The target is a toxin from Alphaproteobacteria.

Target sequence: MPASNLTAYRLTPAAQCDLEDIWLYTAQTWSMAQADRYTDIIEDTFDRLLFMPEMARERPEFDPPVRIHPSSRHLIIYRVEQDQLIILRVLGAGQDWQTILRAADQ

Starting minibinder sequence: MTSEEKREIIRIHFYNVRKQIKKMRKTKSVEEQLKFLELSRKALKKFLGNVSEEEEKMIDKHADAYKQLILESNQ

Co-folded model of the target and the binder:
């Protein structure tokens, strides 16, 4: 697969909230060390997506279309816009993410 | 500003505070990291203005978790 020209990714405010929620929940449930490791894994996945953003197909059922890629127990919702990788959300794979994404139509 | 909007701002703030603390971990002392955390907590409260008891507890909960993170990462 061709490597992208993208050099950086950006998180929306909602994605930042998602990651903070994940960190705090994990820290309270297990440990702060585990919360750091878990969110680091998700952020490492952001770097892989930056390298190869077309790894996941565009989903036209959402407007505008998004791409969805799994990381551990979460789904990374993202898109490429104006030569930037934009992380829109990080949602639990067991959440009703389809309803969440349709309600938040961008 | 609604209560929901304040809670969102709190989460965004602490996401960014945590990222900064992780950068500071390698080059700054524990005391410098704790000072940054306290200044960031004060700045957040000043930005938000009036906060409910629940919003204040939320701020304190995040700040306390990060204080523990700073202290643990230096042991």

All structures and outcomes here are computed predictions, untested by experiment.

R11Y+K19Y is evaluated against the starting design, which serves as the first template, and the predicted effect on binding is strongly unfavorable. Both positions lie on binder helix 1, where R11 rests against target C17 and forms a salt bridge with target D21, while K19 pairs with target E43. The tyrosines remove both positive charges, and the mutant cannot be placed reliably on the target. Lost charge pairing is a plausible cause, though either substitution could be responsible.

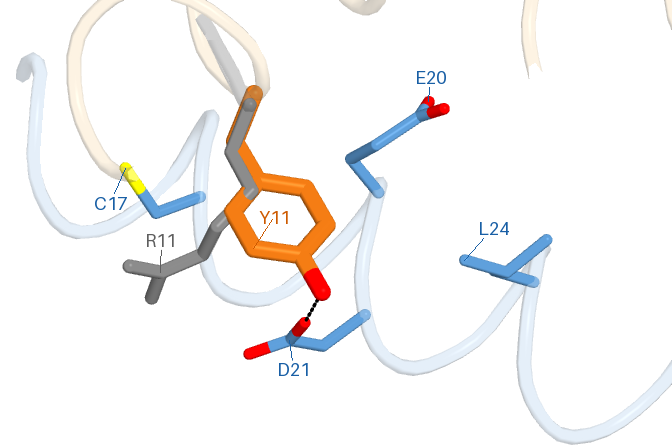
Binder R11Y, with the old side chain in gray, the new one in orange, and target C17, E20, D21 and L24 in blue. Only one of the repeated predictions is pictured each time, with dashes for its possible hydrogen bonds; some don't hold up in repeat predictions, and the text doesn't count them.

After F14L+R18K, modelled binding moves sharply downward from the template. On binder helix 1, F14 only grazes target E20, whereas R18 forms a salt bridge with it and lies against target W23. The mutant has no dependable bound structure. Lysine keeps the charge, so arginine's reach and flat guanidinium group may matter, but the loss of the phenylalanine ring could also contribute.

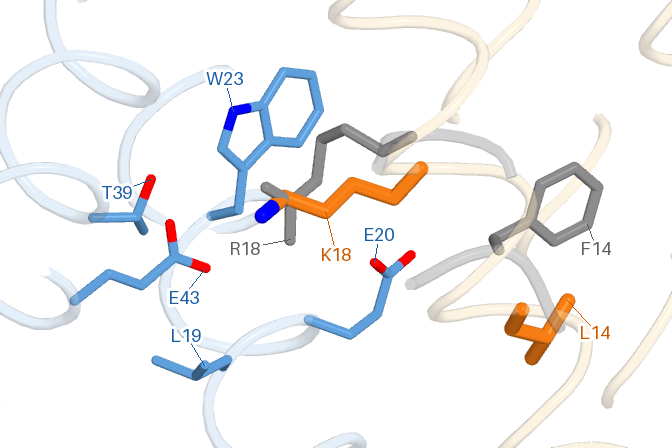
Binder F14L+R18K, shown with target L19, E20, W23, T39 and E43.

With E8D+I12L in helix 1, the binder is predicted to fall far short of the template. The shorter D8 meets target P13, but L12 gives up isoleucine's contacts with target P13 and C17 and merely brushes target Q16. Farther away, binder R11 loses its salt bridge to target D21, and binder H62 its hydrogen bond to target E20 and contact with target L24. Even conservative substitutions can apparently shift how a binder sits.

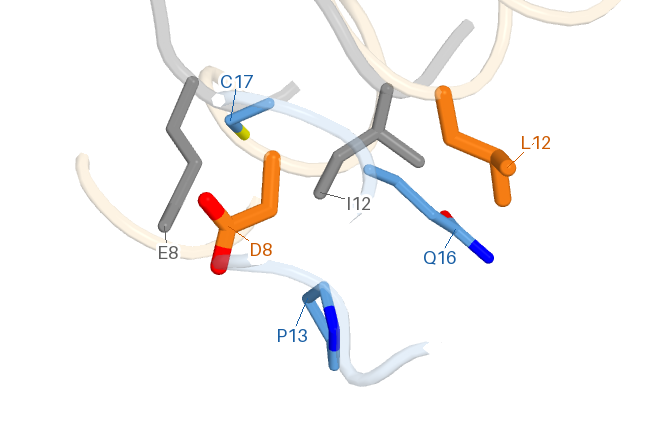
Binder E8D+I12L beside target P13, Q16 and C17.

The N16Q mutant outperforms the template in the prediction. Binder N16, on helix 1, hardly reaches target Q16. Glutamine carries the same amide on a side chain one carbon longer and forms a hydrogen bond with that residue, which binder I12 now contacts too. The extra reach probably suits the gap between the helices. N16Q is carried forward in the new template.

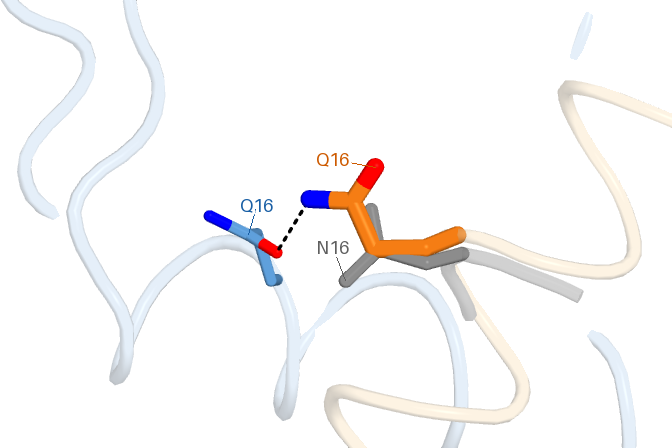
Binder N16Q opposite target Q16.

For R11E, the computed verdict on binding is strongly unfavorable. Glutamate still lies against target C17, but it puts a negative charge beside target D21, where arginine offers a salt bridge. Exchanging attraction for repulsion is the likely reason for the drop.

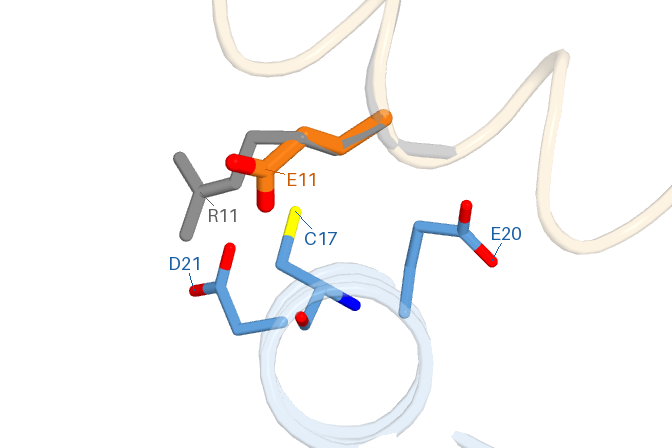
Binder R11E with target C17, E20 and D21.

Predicted binding after R11H+Y66L falls far below that of the template. Binder H11 keeps the contact with target C17, but this mostly neutral side chain offers target D21 a hydrogen bond in place of a salt bridge. On binder helix 3, L66 still touches target W23, yet has no hydroxyl to continue tyrosine's hydrogen bond to target E20. Each substitution gives up an interaction with an acidic residue, and their costs cannot be separated.

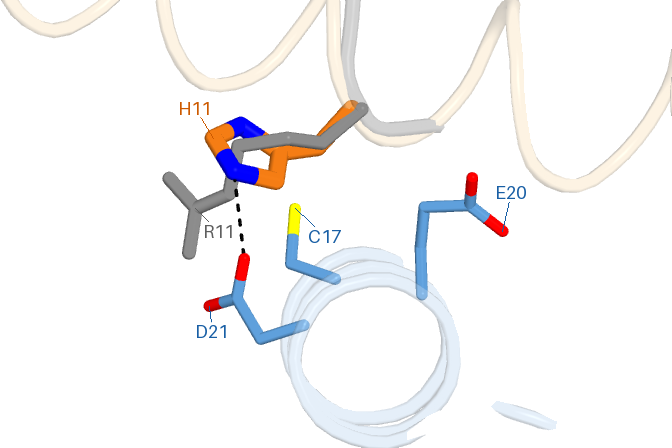
Binder R11H near target C17, E20 and D21.

With K19R in place, the binder is expected to match the template. Binder K19 forms a salt bridge with target E43, while arginine, despite its charge, finds no lasting partner on the target. That suggests this bridge contributes little, as is common for flexible charged pairs that water can readily solvate. The template keeps K19.

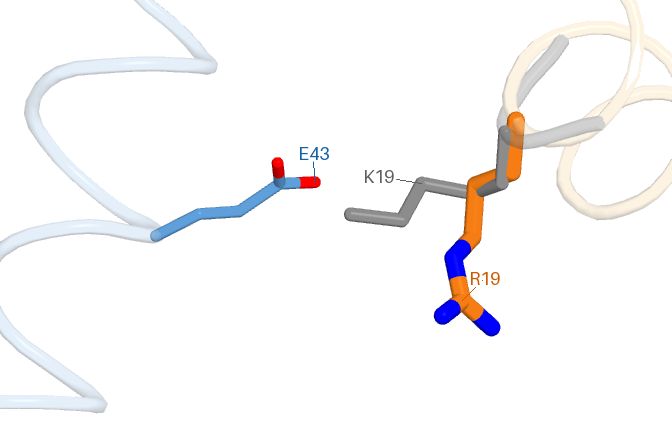
Binder K19R and target E43.

The R11A+A65I mutant underperforms the template in predicted binding. Binder A11 touches target C17 and E20 but cannot pair with target D21. On helix 3, I65 extends alanine's contact with target W23 to target L24 and Q28. Binder Y15 also gains contact with target E20, while binder K61 loses target L24. The added packing seems insufficient to offset the missing salt bridge, although the effect of isoleucine alone is unknown.

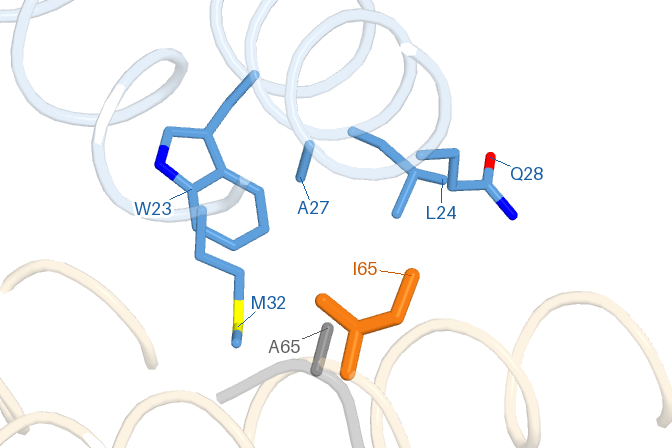
Binder A65I among target W23, L24, A27, Q28 and M32.

R11D is assessed next, and the prediction is strongly unfavorable. Like glutamate, aspartate stays against target C17 while bringing a like charge close to target D21. Binder K61 and A65 also lose their respective contacts with target L24 and W23. Since acids of either length fare badly at this position, charge is the simplest explanation.

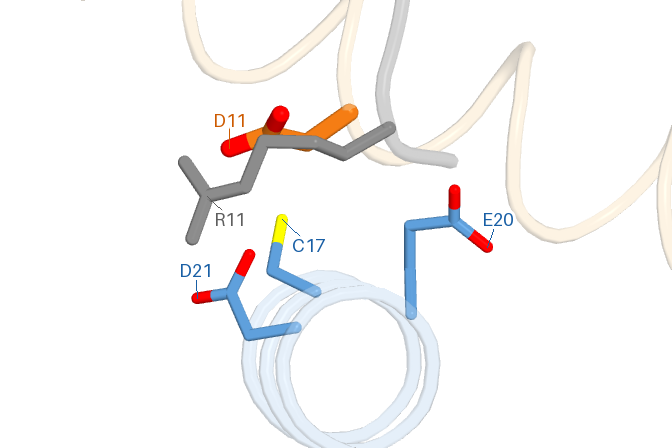
Binder R11D alongside target C17, E20 and D21.

Following I12Y+Y66I, computed binding drops steeply relative to the template. Binder Y12 retains target P13 and Q16, but both it and binder E8 lose touch with target C17. Binder I66 remains against target W23 without the hydrogen bond to target E20, although binder Y15 gains contact with that acid. Both mutants that replace Y66 fare poorly, which hints that its hydroxyl matters, but each carries another substitution.

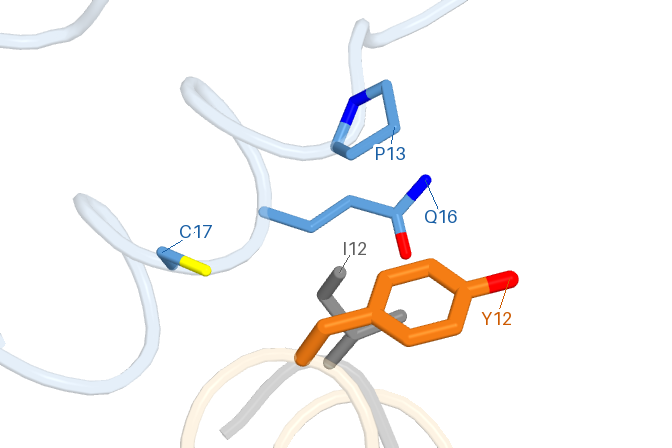
Binder I12Y with target P13, Q16 and C17.

Carrying I12T+L69Q, the binder is predicted to outbind the template. Binder T12, branched like isoleucine but smaller, stays against target P13 and Q16 and lets go of target C17. On helix 3, Q69 keeps leucine's contact with target M32, loses target W23 and adds a hydrogen bond to target D36. Glutamine may suit this boundary between nonpolar and acidic surface, though the gain belongs to the pair. Both substitutions join N16Q in the template.

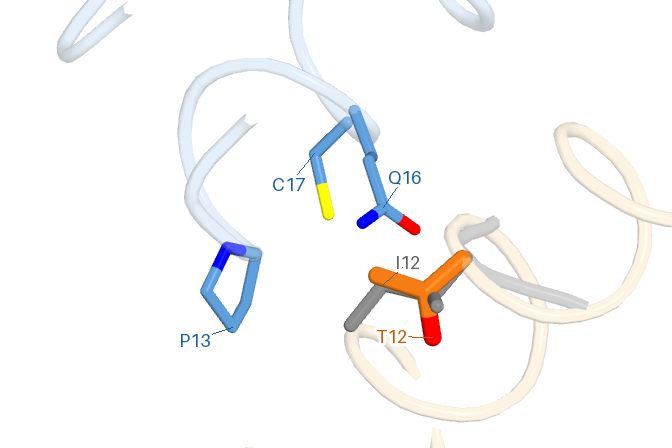
Binder I12T beside target P13, Q16 and C17.

The R18M+Q68M mutant performs far worse than the template in the computation. Binder M18 still leans on target W23 but has no charge for target E20, and binder M68 does not maintain glutamine's contact with target M32. Helix 1 contacts also rearrange: binder R11 loses its salt bridge, binder T12 leaves target P13, and the hydrogen bond to target Q16 passes from binder Q16 to T12. New contacts from binder K22 to target W23 and D36 apparently do not compensate.

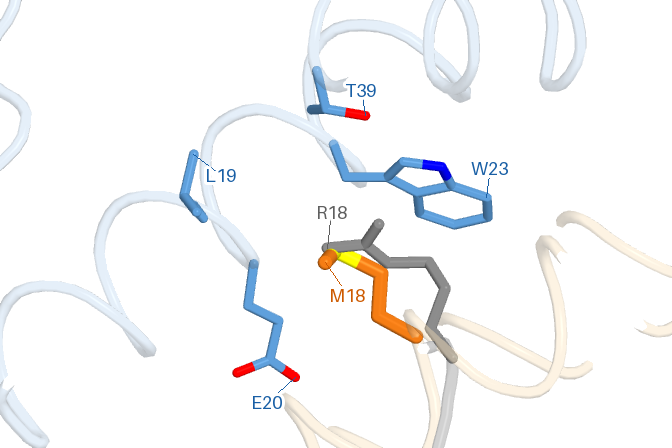
Binder R18M near target L19, E20, W23 and T39.

For K19H, the predicted effect on binding is neutral. Histidine makes only glancing contact with target E43, where lysine forms a salt bridge. Together with K19R, this suggests that the bridge is dispensable. It also casts more suspicion on R11Y in the first mutant, although tyrosine at binder position 19 has not been tested alone. The template is unchanged.

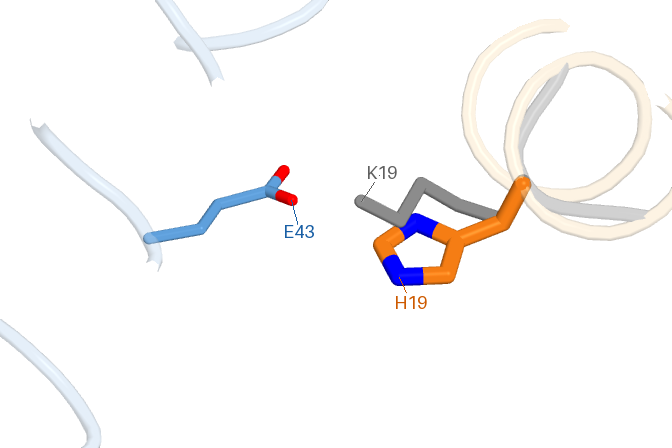
Binder K19H opposite target E43.

After R11K+R18K, modelled binding moves downward from the template. Binder K11 preserves the salt bridge to target D21 and touches target C17 and E20, and binder Y15 gains a hydrogen bond to target E43. Binder K18, however, keeps only target W23 and loses the bridge to target E20. Net charge is the same, so side chain geometry probably matters, with the contacts pointing tentatively to position 18.

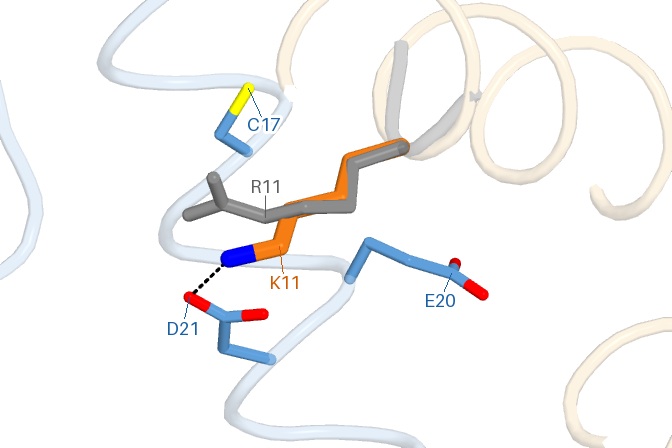
Binder R11K with target C17, E20 and D21.

With Y15S in place, the binder is expected to trail the template by a wide margin. Binder Y15, in the middle of helix 1, nestles against target L11, Q16 and L19. With serine there, no trustworthy bound arrangement emerges. Serine keeps a hydroxyl but lacks the ring, so the likely loss is the bulk that covers this largely nonpolar patch.

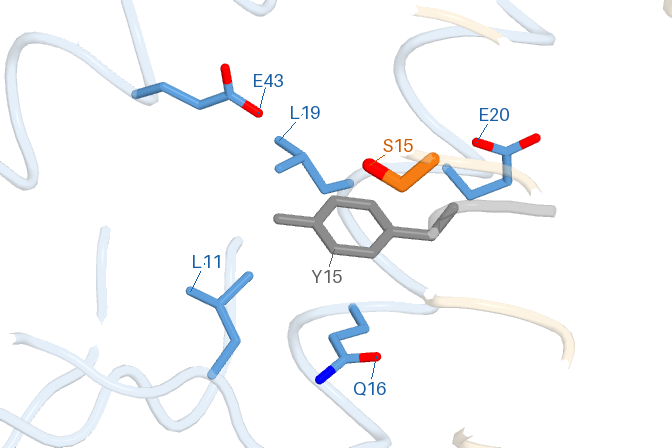
Binder Y15S among target L11, Q16, L19, E20 and E43.

The R18F mutant greatly underperforms the template in the prediction. Binder R18 engages both target E20 and W23, whereas the mutant's position on the target is too uncertain to assign contacts. Phenylalanine could in principle stack with tryptophan, but it cannot form a salt bridge. This substitution isolates position 18 and, in line with the lysine and methionine mutants, suggests that the site needs arginine's combination of charge and shape.

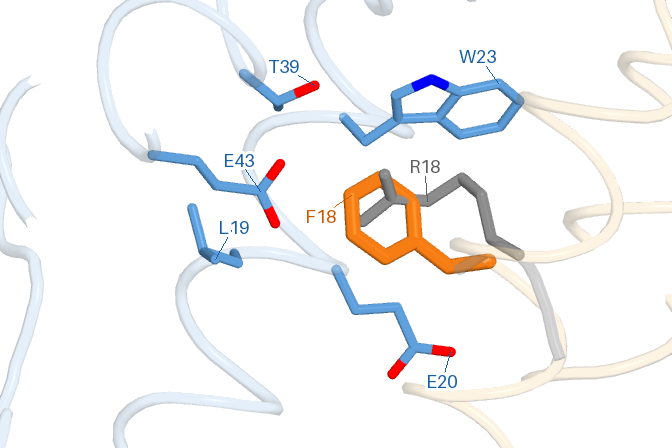
Binder R18F alongside target L19, E20, W23, T39 and E43.

K61L+A65L is evaluated, and its computed effect on binding is favorable. On binder helix 3, L61 keeps lysine's contact with target L24 using a wholly nonpolar side chain, while L65 retains target W23 and reaches target M32 as well. Binder F14 also settles against target E20. Better coverage of this hydrophobic stretch is a reasonable explanation, though neither leucine can be credited alone. Both enter the template.

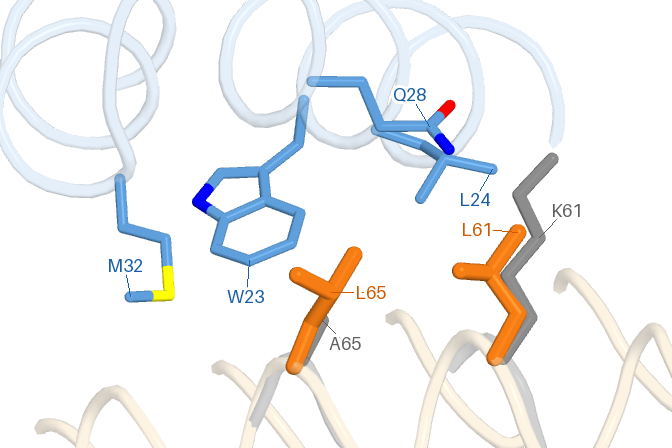
Binder K61L+A65L with target W23, L24, Q28 and M32.

The best design overall is I12T+N16Q+K61L+A65L+L69Q, which has a confidently modelled interface and is predicted to bind far better than the starting design.

Final sequence: MTSEEKREIIRTHFYQVRKQIKKMRKTKSVEEQLKFLELSRKALKKFLGNVSEEEEKMIDLHADLYKQQILESNQ

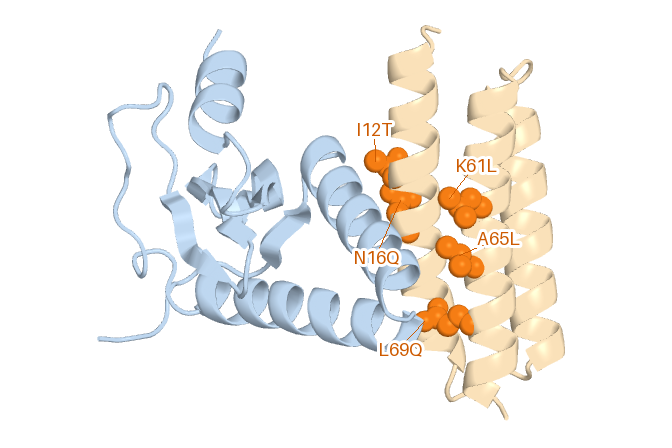
The whole final complex, with the target in pale blue, the binder in pale orange and the side chains that differ from the start as orange spheres.

Against this target, the predictions favor a binder that complements its acidic residues and covers the nonpolar surface beside them. On binder helix 1, the clearest preferences are arginine at 11 for target D21, tyrosine at 15 for target L11, Q16 and L19, and arginine at 18 for target E20 and W23. Glutamine at binder position 16 adds a useful hydrogen bond, while position 19 tolerates arginine or histidine. Binder K22 and R25 pair with target D40 and D36, respectively, but their importance is untested.

On binder helix 3, the favored design keeps H62 and Y66 hydrogen bonded to target E20 and sets leucines at 61 and 65 against target W23, L24 and M32. Glutamine at binder position 69, reaching target D36, is favored together with a compact threonine at 12 on helix 1.

The predictions argue against an acid at binder position 11, shrinking Y15 to serine and replacing R18. Less certainly, since the evidence comes from paired substitutions, they also disfavor leucine or tyrosine at binder position 12 and aliphatic side chains at 66. Added hydrophobic contact is favored where it leaves the salt bridges to target E20 and D21 intact.